# Recognition of a J domain by a helical minibinder

A tyrosine sits one residue from the end of the target chain, offering a broad aromatic ring with a hydroxyl group at its rim. The target is the J domain of J domain-containing protein 1 from Eremothecium gossypii, and the tyrosine belongs to a mostly helical site that mixes nonpolar and charged side chains.

Target sequence: TPYEVLGLVKTGVDARQLKKRYHELAKLYHPDTAGAAQQGLGEHERLRRFKLVNEAYALLSDASRRRMYDMYA

Starting minibinder, 82 residues: SAEAIDALFAEGKKIHAKAMKIGKKKSVKAALKFVKKETKKLTKEIKKDPDEVLGEKMLEITPLLKRYAERQLRKLERELKQ

A model of the two together, with the target as the first chain:
Amino acid sequence: TPYEVLGLVKTGVDARQLKKRYHELAKLYHPDTAGAAQQGLGEHERLRRFKLVNEAYALLSDASRRRMYDMYA
Amino acid sequence: SAEAIDALFAEGKKIHAKAMKIGKKKSVKAALKFVKKETKKLTKEIKKDPDEVLGEKMLEITPLLKRYAERQLRKLERELKQ
Repeated sequence: TPYEVLGLVKTGVDARQLKKRYHELAKLYHPDTAGAAQQGLGEHERLRRFKLVNEAYALLSDASRRRMYDMYA
Repeated sequence: SAEAIDALFAEGKKIHAKAMKIGKKKSVKAALKFVKKETKKLTKEIKKDPDEVLGEKMLEITPLLKRYAERQLRKLERELKQ
């Protein structure tokens, strides 16, 4: 789920927590900022995870989009 | 991308509205067939997308849209039997 991608549970997560977690993970996997923080991931897997984080945040960061997803889930 | 996700939800909304209309005018059985057909078509279209990650995310959402429609149609069926 997009919550799992961000390492979060659905309940009790507000917009500030989403944004904070997104920035942490984006920094971890981003090609420009992934330095010593990366845990030995290959470039392909790191870029894949970076894209997954971006798509999860795109889904959950908009209140309307998040509401739609949560309704269907 | 956000646009692709928004389009997916918009399409799901159209499918659900039409399924309810079919369920009320024809039958819930016909509406369930419509939902199955449209979500299968949607899955096929998503698989044509070259963006593997976006495609994976959209394919995760598509069965949720189907299950939601099925739940609403089962609710309608119960109401019509009363």

Every structure and effect described here is computed by a predictive model rather than measured.

The binder presents helices 1 and 3 to the site. From helix 1, Ile5 and Phe9 rest against the target and Asp6 pairs with target Arg65. Helix 3 runs from target Arg48, Lys51 and Leu52 to Tyr69 and the penultimate tyrosine, Tyr72. Each design makes one or more swaps in the baseline, the best binder so far.

## 1. Glu60Phe

Glu60Phe is predicted to diminish binding. Binder Glu60, on helix 3, has no lasting contact with the target, yet with phenylalanine there the binder cannot be placed reliably. No lost contact of the glutamate explains this, and the starting design remains the baseline.

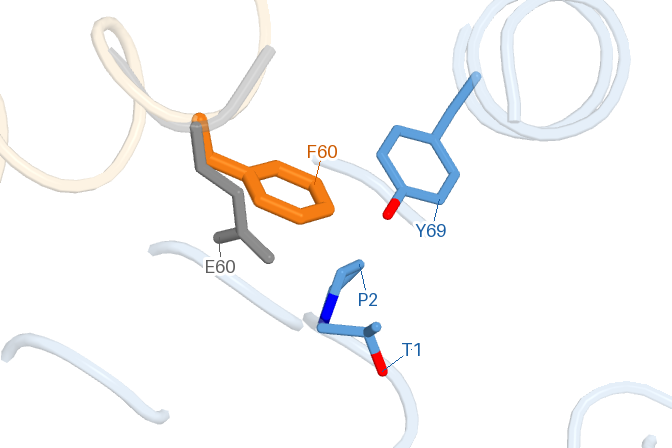
Glu60Phe overlaid on the baseline pose, with the old side chain in gray, the new one in orange, and target Thr1, Pro2 and Tyr69 in blue. Each close-up shows one of several predicted models, with close polar atoms joined by dashes; only those that persist from model to model count as bonds in the text.

## 2. Ile5Phe

Ile5Phe is predicted to boost binding greatly. On helix 1, the isoleucine touches target Leu59, whereas the phenylalanine covers Ala58 as well, suggesting that the wider ring fills this nonpolar patch better.

Contacts also shift elsewhere. Binder Leu54 meets target Glu55, and binder Lys57 meets target Leu52. The gain comes despite two apparent costs: binder Glu56 loses its salt bridge to target Arg48, and binder Asp51 approaches the like charge of target Glu55. This design becomes the baseline.

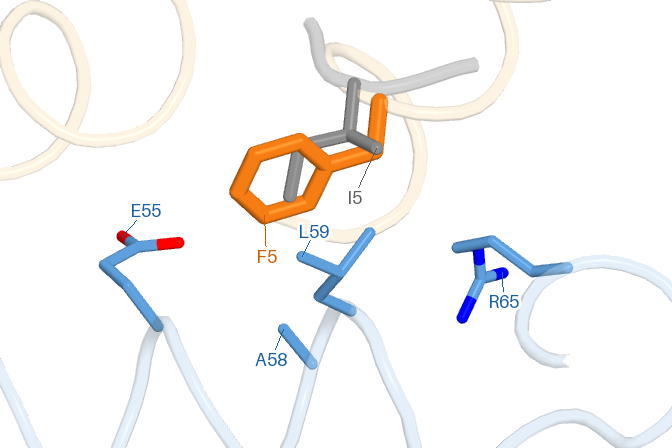
Ile5Phe with target Glu55, Ala58, Leu59 and Arg65.

## 3. Leu65Ala

With Leu65Ala, the design is predicted to bind far more weakly. The leucine on helix 3 lies against target Tyr72, and the alanine variant has no dependable bound arrangement. A lone methyl group is probably too short to support the ring. The swap is dropped.

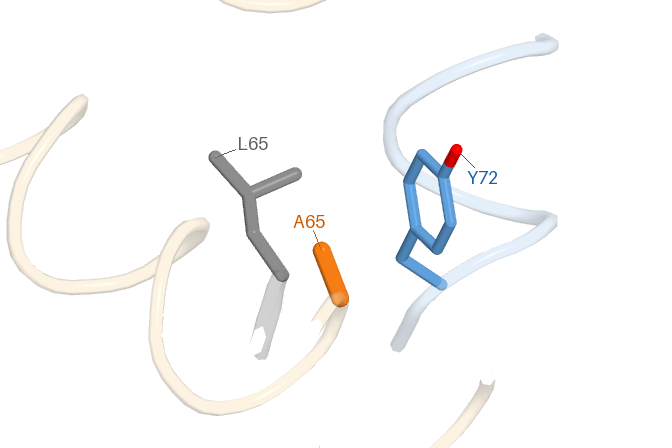
Leu65Ala beside target Tyr72.

## 4. Glu60Tyr

Glu60Tyr underperforms the baseline in silico. Unlike the glutamate, the tyrosine engages target Pro2 and Tyr69. Binder Ala2 also gains a backbone hydrogen bond to target Arg65, and binder Lys57 reaches target Glu55. However, binder Ser1 loses its backbone hydrogen bond to that glutamate, and binder Val53 leaves target Leu52. Accommodating a ring at position 60 may disturb the fit more than the new contacts repay, and Glu60 stays.

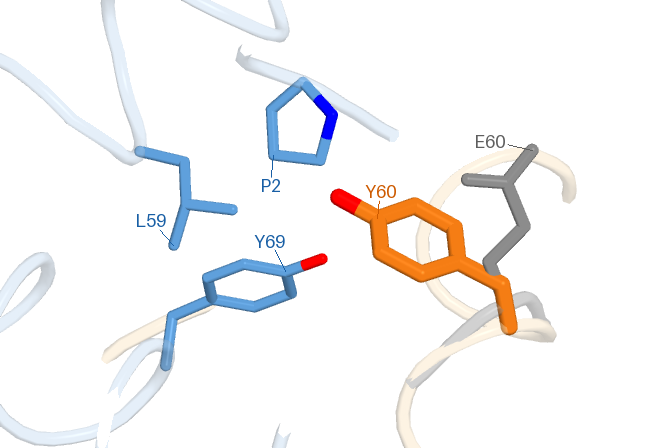
Glu60Tyr with target Pro2, Leu59 and Tyr69.

## 5. Leu64Tyr

Leu64Tyr is predicted to diminish binding sharply. Binder Leu64, on helix 3, nestles against target Tyr72 and Ala73, and with tyrosine in its place no convincing complex emerges. A long, rigid ring may be too bulky for this spot. The baseline keeps its leucine.

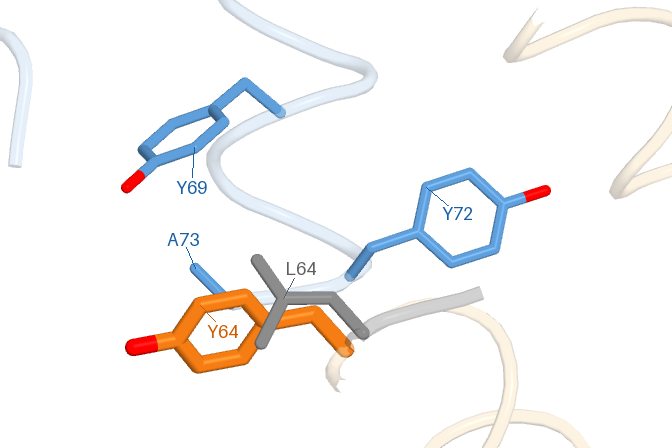
Leu64Tyr with target Tyr69, Tyr72 and Ala73.

## 6. Phe9Ser

The Phe9Ser design is predicted to bind much more weakly. From helix 1, Phe9 sits among target Leu59, Arg65, Met68, Tyr69 and Tyr72. With serine, the binder's position becomes uncertain, plausibly because a small polar group leaves this largely hydrophobic surface uncovered. Phe9 is retained.

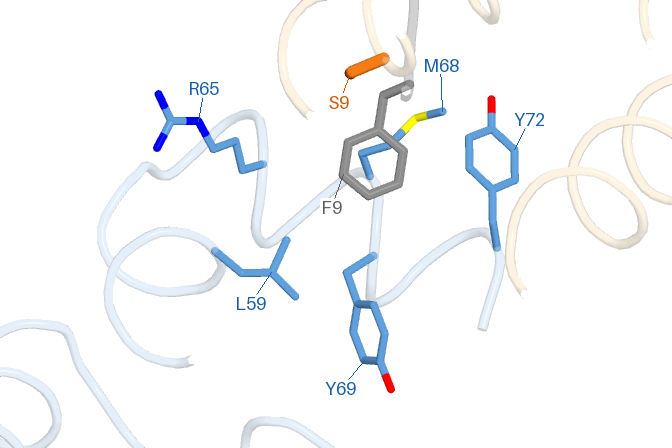
Phe9Ser among target Leu59, Arg65, Met68, Tyr69 and Tyr72.

## 7. Phe9Glu

Phe9Glu underperforms by a wide margin in silico. A glutamate could in principle pair with target Arg65, but no reliable arrangement replaces the one built around the ring. The likely costs are lost aromatic packing and a charge placed among nonpolar groups. The baseline stands.

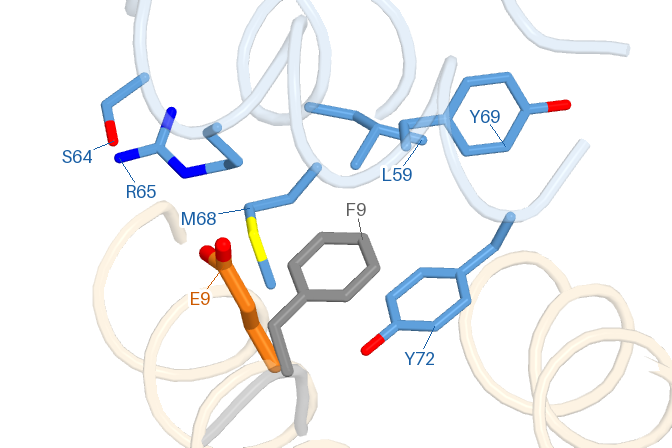
Phe9Glu overlaid on the baseline pose, with target Leu59, Ser64, Arg65, Met68, Tyr69 and Tyr72.

## 8. Ala2Asp

Ala2Asp is predicted to diminish binding greatly. At the start of helix 1, the alanine only grazes target Ala58 and Arg65, while the aspartate lies against Arg65 and forms a salt bridge with it. Binder Phe5 also reaches that arginine, and binder Ser1 trades its backbone hydrogen bond to target Glu55 for another hydrogen bond to the same residue.

These contacts do not explain so large a loss. One possibility is that the new carboxylate competes with binder Asp6 for the arginine. The swap is discarded.

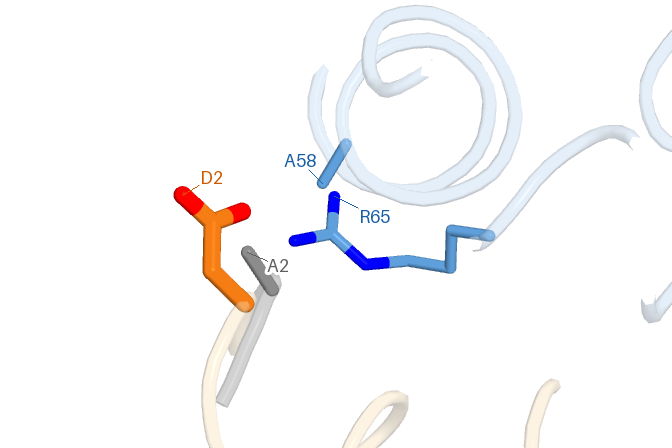
Ala2Asp with target Ala58 and Arg65.

## 9. Leu64Met

Leu64Met leaves predicted binding about the same. Methionine preserves the leucine's contacts with target Tyr72 and Ala73 and adds Tyr69. A flexible nonpolar chain of similar volume appears to fit where tyrosine does not, but the added contact brings no clear benefit. Leu64 remains in the baseline.

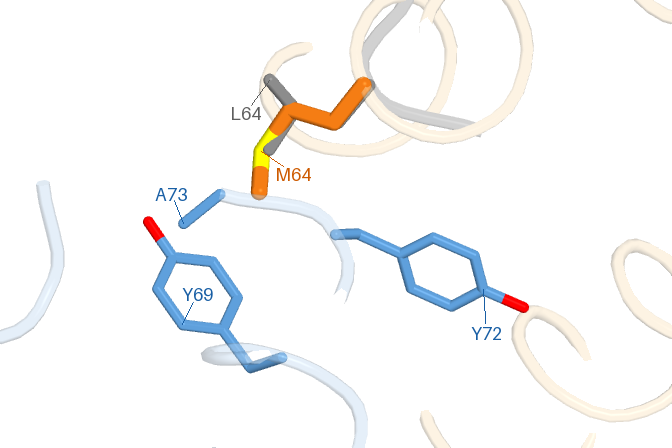
Leu64Met with target Tyr69, Tyr72 and Ala73.

## 10. Val53Trp

With Val53Trp, the design is predicted to bind more weakly. Early in helix 3, the valine touches target Lys51 and Leu52, and tryptophan extends this to Arg48. Meanwhile, binder Ser1 and Leu54 lose their contacts with target Glu55, and binder Phe5 slips off target Ala58. The large indole may be nudging the binder out of position. Valine is kept.

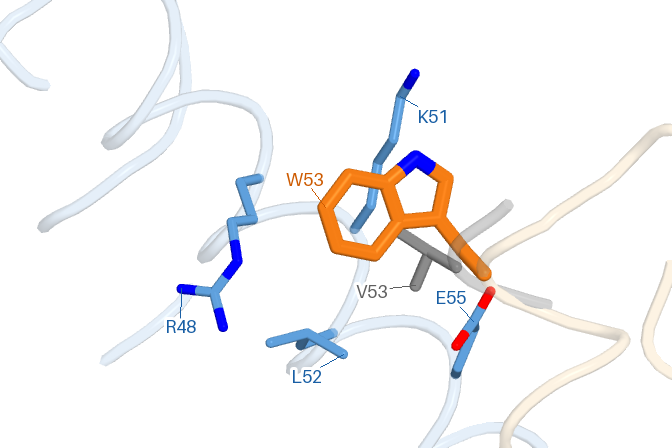
Val53Trp with target Arg48, Lys51, Leu52 and Glu55.

## 11. Arg67Leu

Arg67Leu underperforms in silico. The arginine on helix 3 brushes target Tyr72 and Ala73, while the leucine makes no sustained contact. Binder Ala2 and Phe5 gain contacts with target Arg65, but binder Ser1 loses its backbone bond to target Glu55 and binder Lys57 leaves target Leu52. The long, charged side chain may help position this edge of the interface, and it stays.

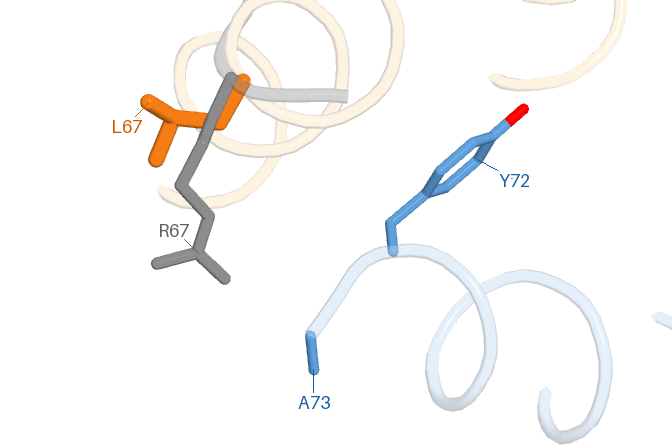
Arg67Leu near target Tyr72 and Ala73.

## 12. Tyr68Ile

Tyr68Ile is predicted to diminish binding severely. Binder Tyr68, on helix 3, leans on target Tyr72, and the isoleucine variant finds no well-defined placement. A shorter, branched side chain probably cannot reproduce the contact between the rings. The baseline is unchanged.

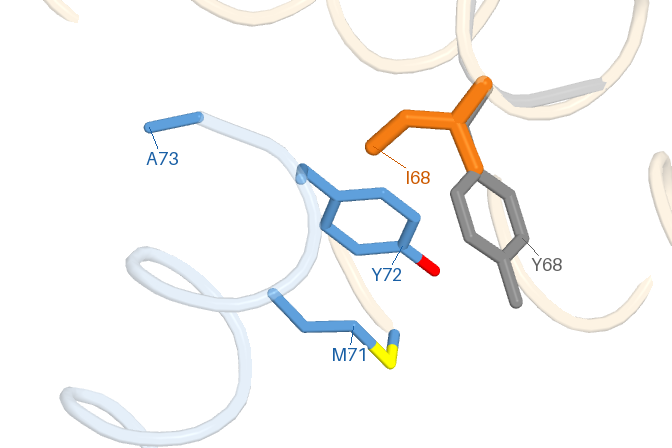
Tyr68Ile overlaid on the baseline pose, with target Met71, Tyr72 and Ala73.

## 13. Phe9Gln + Leu64Phe + Leu65Val

The Phe9Gln + Leu64Phe + Leu65Val design is predicted to bind far more weakly. Each original residue touches target Tyr72, and after the swaps the complex has no trustworthy geometry. A polar residue at 9, a ring at 64 and a shorter chain at 65 all echo earlier losses, though their shares cannot be separated here. None is carried forward.

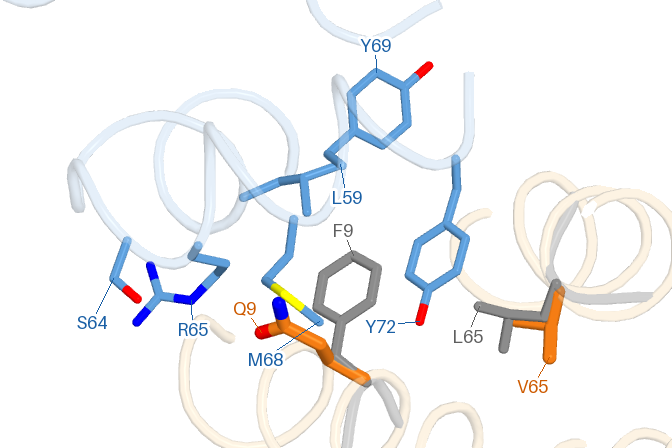
Phe9Gln and Leu65Val overlaid on the baseline pose, with target Leu59, Ser64, Arg65, Met68, Tyr69 and Tyr72.

## 14. Lys13Leu + Leu54Tyr + Arg71Phe

Lys13Leu + Leu54Tyr + Arg71Phe underperforms heavily in silico. Binder Lys13 on helix 1 and Arg71 on helix 3 only skim target Tyr72, while binder Leu54 rests on target Glu55. The variant cannot be positioned with confidence, so it is unclear whether the lost positive charges or the added rings are responsible. All three swaps are set aside.

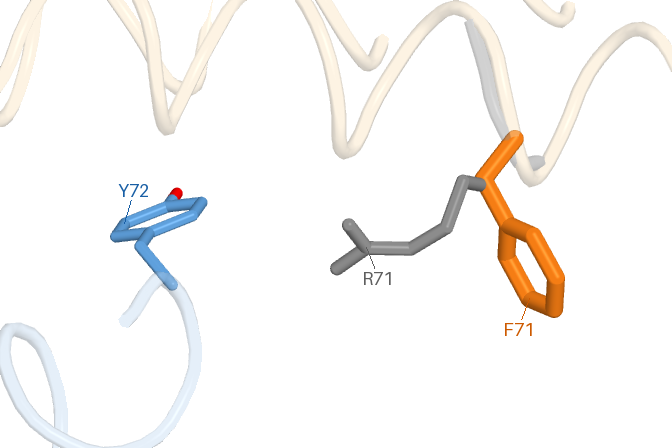
Arg71Phe overlaid on the baseline pose, beside target Tyr72.

## 15. Lys57Leu

Lys57Leu is predicted to boost binding. The lysine on helix 3 contacts target Leu52, and the leucine reaches Glu55 and Ala56 as well. A branched hydrocarbon probably suits the nonpolar surface of Leu52 and Ala56 better than a charged chain does. Binder Glu56 also regains its salt bridge with target Arg48, and binder Glu60 forms a hydrogen bond to the backbone of target Thr1. The baseline now carries Ile5Phe + Lys57Leu.

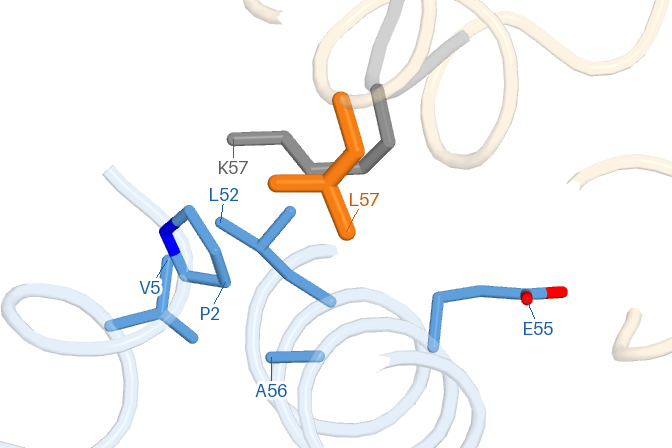
Lys57Leu with target Pro2, Val5, Leu52, Glu55 and Ala56.

## 16. Asp6Glu + Phe9Val + Arg67Ala

Together, Asp6Glu + Phe9Val + Arg67Ala are predicted to diminish binding greatly. In the baseline, Asp6 pairs with target Arg65, Phe9 fills its hydrophobic niche, and Arg67 donates a hydrogen bond to the backbone of target Ala73. The variant yields no credible complex. Losing the ring at position 9 is a plausible cause, but either other swap could contribute, and none is kept.

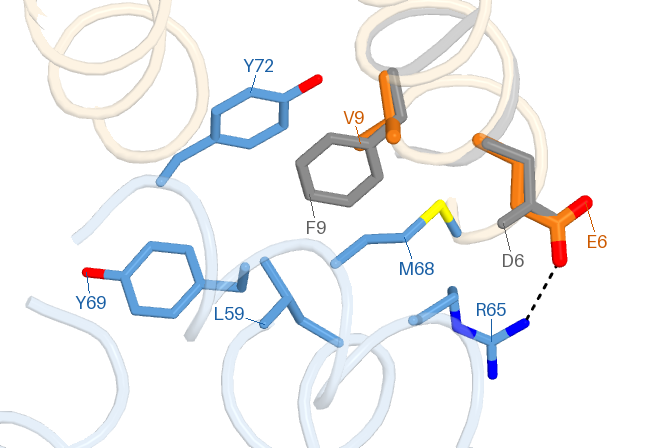
Phe9Val and Asp6Glu with target Leu59, Arg65, Met68, Tyr69 and Tyr72.

## 17. Leu32Ile + Leu65Ile + Ala69Leu

With Leu32Ile + Leu65Ile + Ala69Leu, the design is predicted to bind more tightly. Isoleucine at 65 retains the leucine's nonpolar volume and its contact with target Tyr72. Binder positions 32, on helix 2, and 69, on helix 3, have no persistent target contact before or after.

The contacts therefore do not explain the gain. Better packing within the binder is possible, but no single swap can be credited. All three enter the baseline.

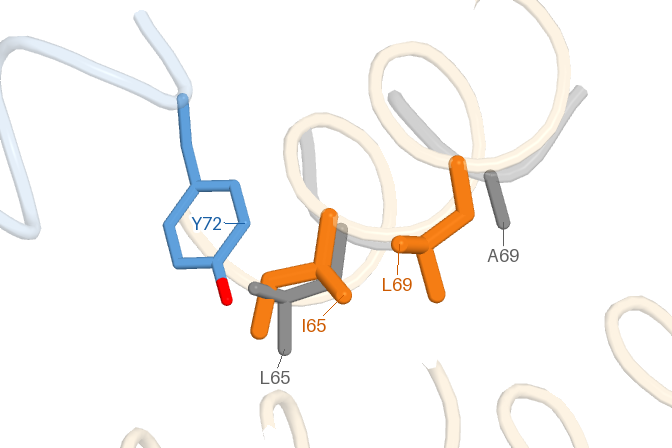
Leu65Ile and Ala69Leu with target Tyr72.

## 18. Tyr68Ile

Tyr68Ile, applied to the updated baseline, underperforms it greatly in silico. Here the tyrosine spans target Met71 and Tyr72, whereas the isoleucine touches Tyr72 alone. Binder Leu64 also loses contact with target Tyr69. Together with design 12, this suggests that the reach and flat face of the ring matter in both backgrounds. Tyr68 is retained.

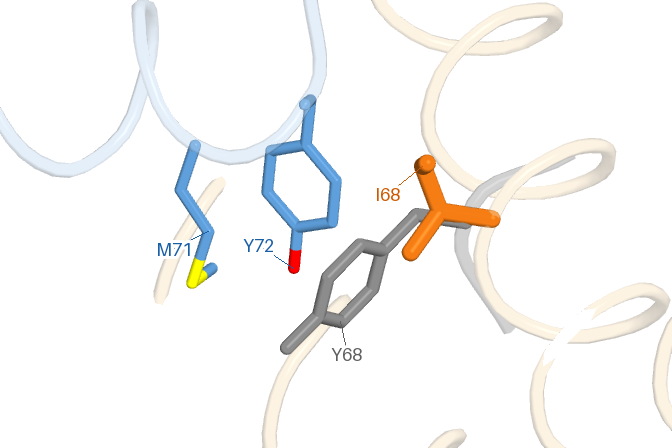
Tyr68Ile with target Met71 and Tyr72.

## 19. Ser1Ala + Phe9Leu + Gly12Thr

The Ser1Ala + Phe9Leu + Gly12Thr design is predicted to bind much more weakly. In the baseline, the backbone of the N-terminal Ser1 bonds to target Glu55, while on helix 1 Phe9 occupies its niche and Gly12 lies just within reach of target Tyr72. The variant's bound position is unresolved. Leucine may underfill the niche, or threonine may crowd the tyrosine, but neither effect is isolated. The swaps are dropped.

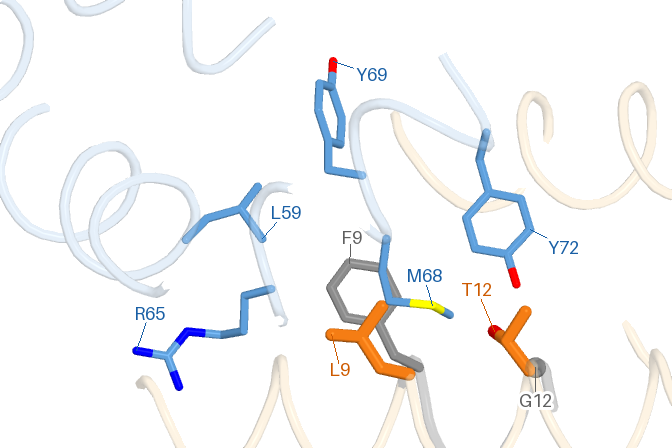
Phe9Leu and Gly12Thr with target Leu59, Arg65, Met68, Tyr69 and Tyr72.

## What the target favors

The best binder overall is design 17, which carries Ile5Phe + Leu32Ile + Lys57Leu + Leu65Ile + Ala69Leu. It far outperforms the starting design in silico, and its interface is modelled with confidence.

Final sequence: SAEAFDALFAEGKKIHAKAMKIGKKKSVKAAIKFVKKETKKLTKEIKKDPDEVLGELMLEITPLIKRYLERQLRKLERELKQ

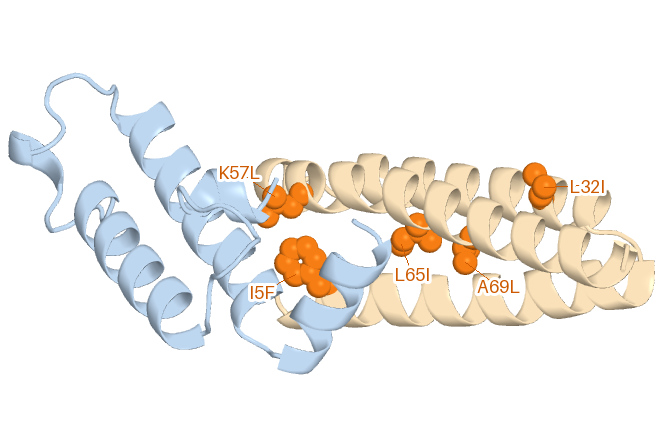
The final complex, with the target in pale blue, the binder in pale orange, and side chains that differ from the start as orange spheres.

The predictions favor a binder that surrounds target Tyr72 with well-fitted hydrophobic groups. That means phenylalanine at binder position 9, tyrosine at 68, leucine or methionine at 64, and an aliphatic chain the size of leucine or isoleucine at 65. They also favor covering the neighboring target helix, with phenylalanine at binder position 5 over Ala58 and Leu59, leucine at 57 over Leu52 and Ala56, and a compact valine at 53.

Polar contacts border this core in the best model. Binder Asp6 and Glu56 pair with target Arg65 and Arg48 respectively, while binder Ser1 and Glu60 form hydrogen bonds with target Glu55 and Thr1. The separate worth of these bonds is untested.

The predictions disfavor small or polar residues at binder position 9, alanine at 65, isoleucine at 68, aspartate at 2, leucine at 67, and aromatic rings at 53, 60 or 64. A new contact alone is no assurance of improvement. The single swaps that raise predicted binding extend nonpolar packing at positions already touching the target and leave the binder residues around target Tyr72 unchanged.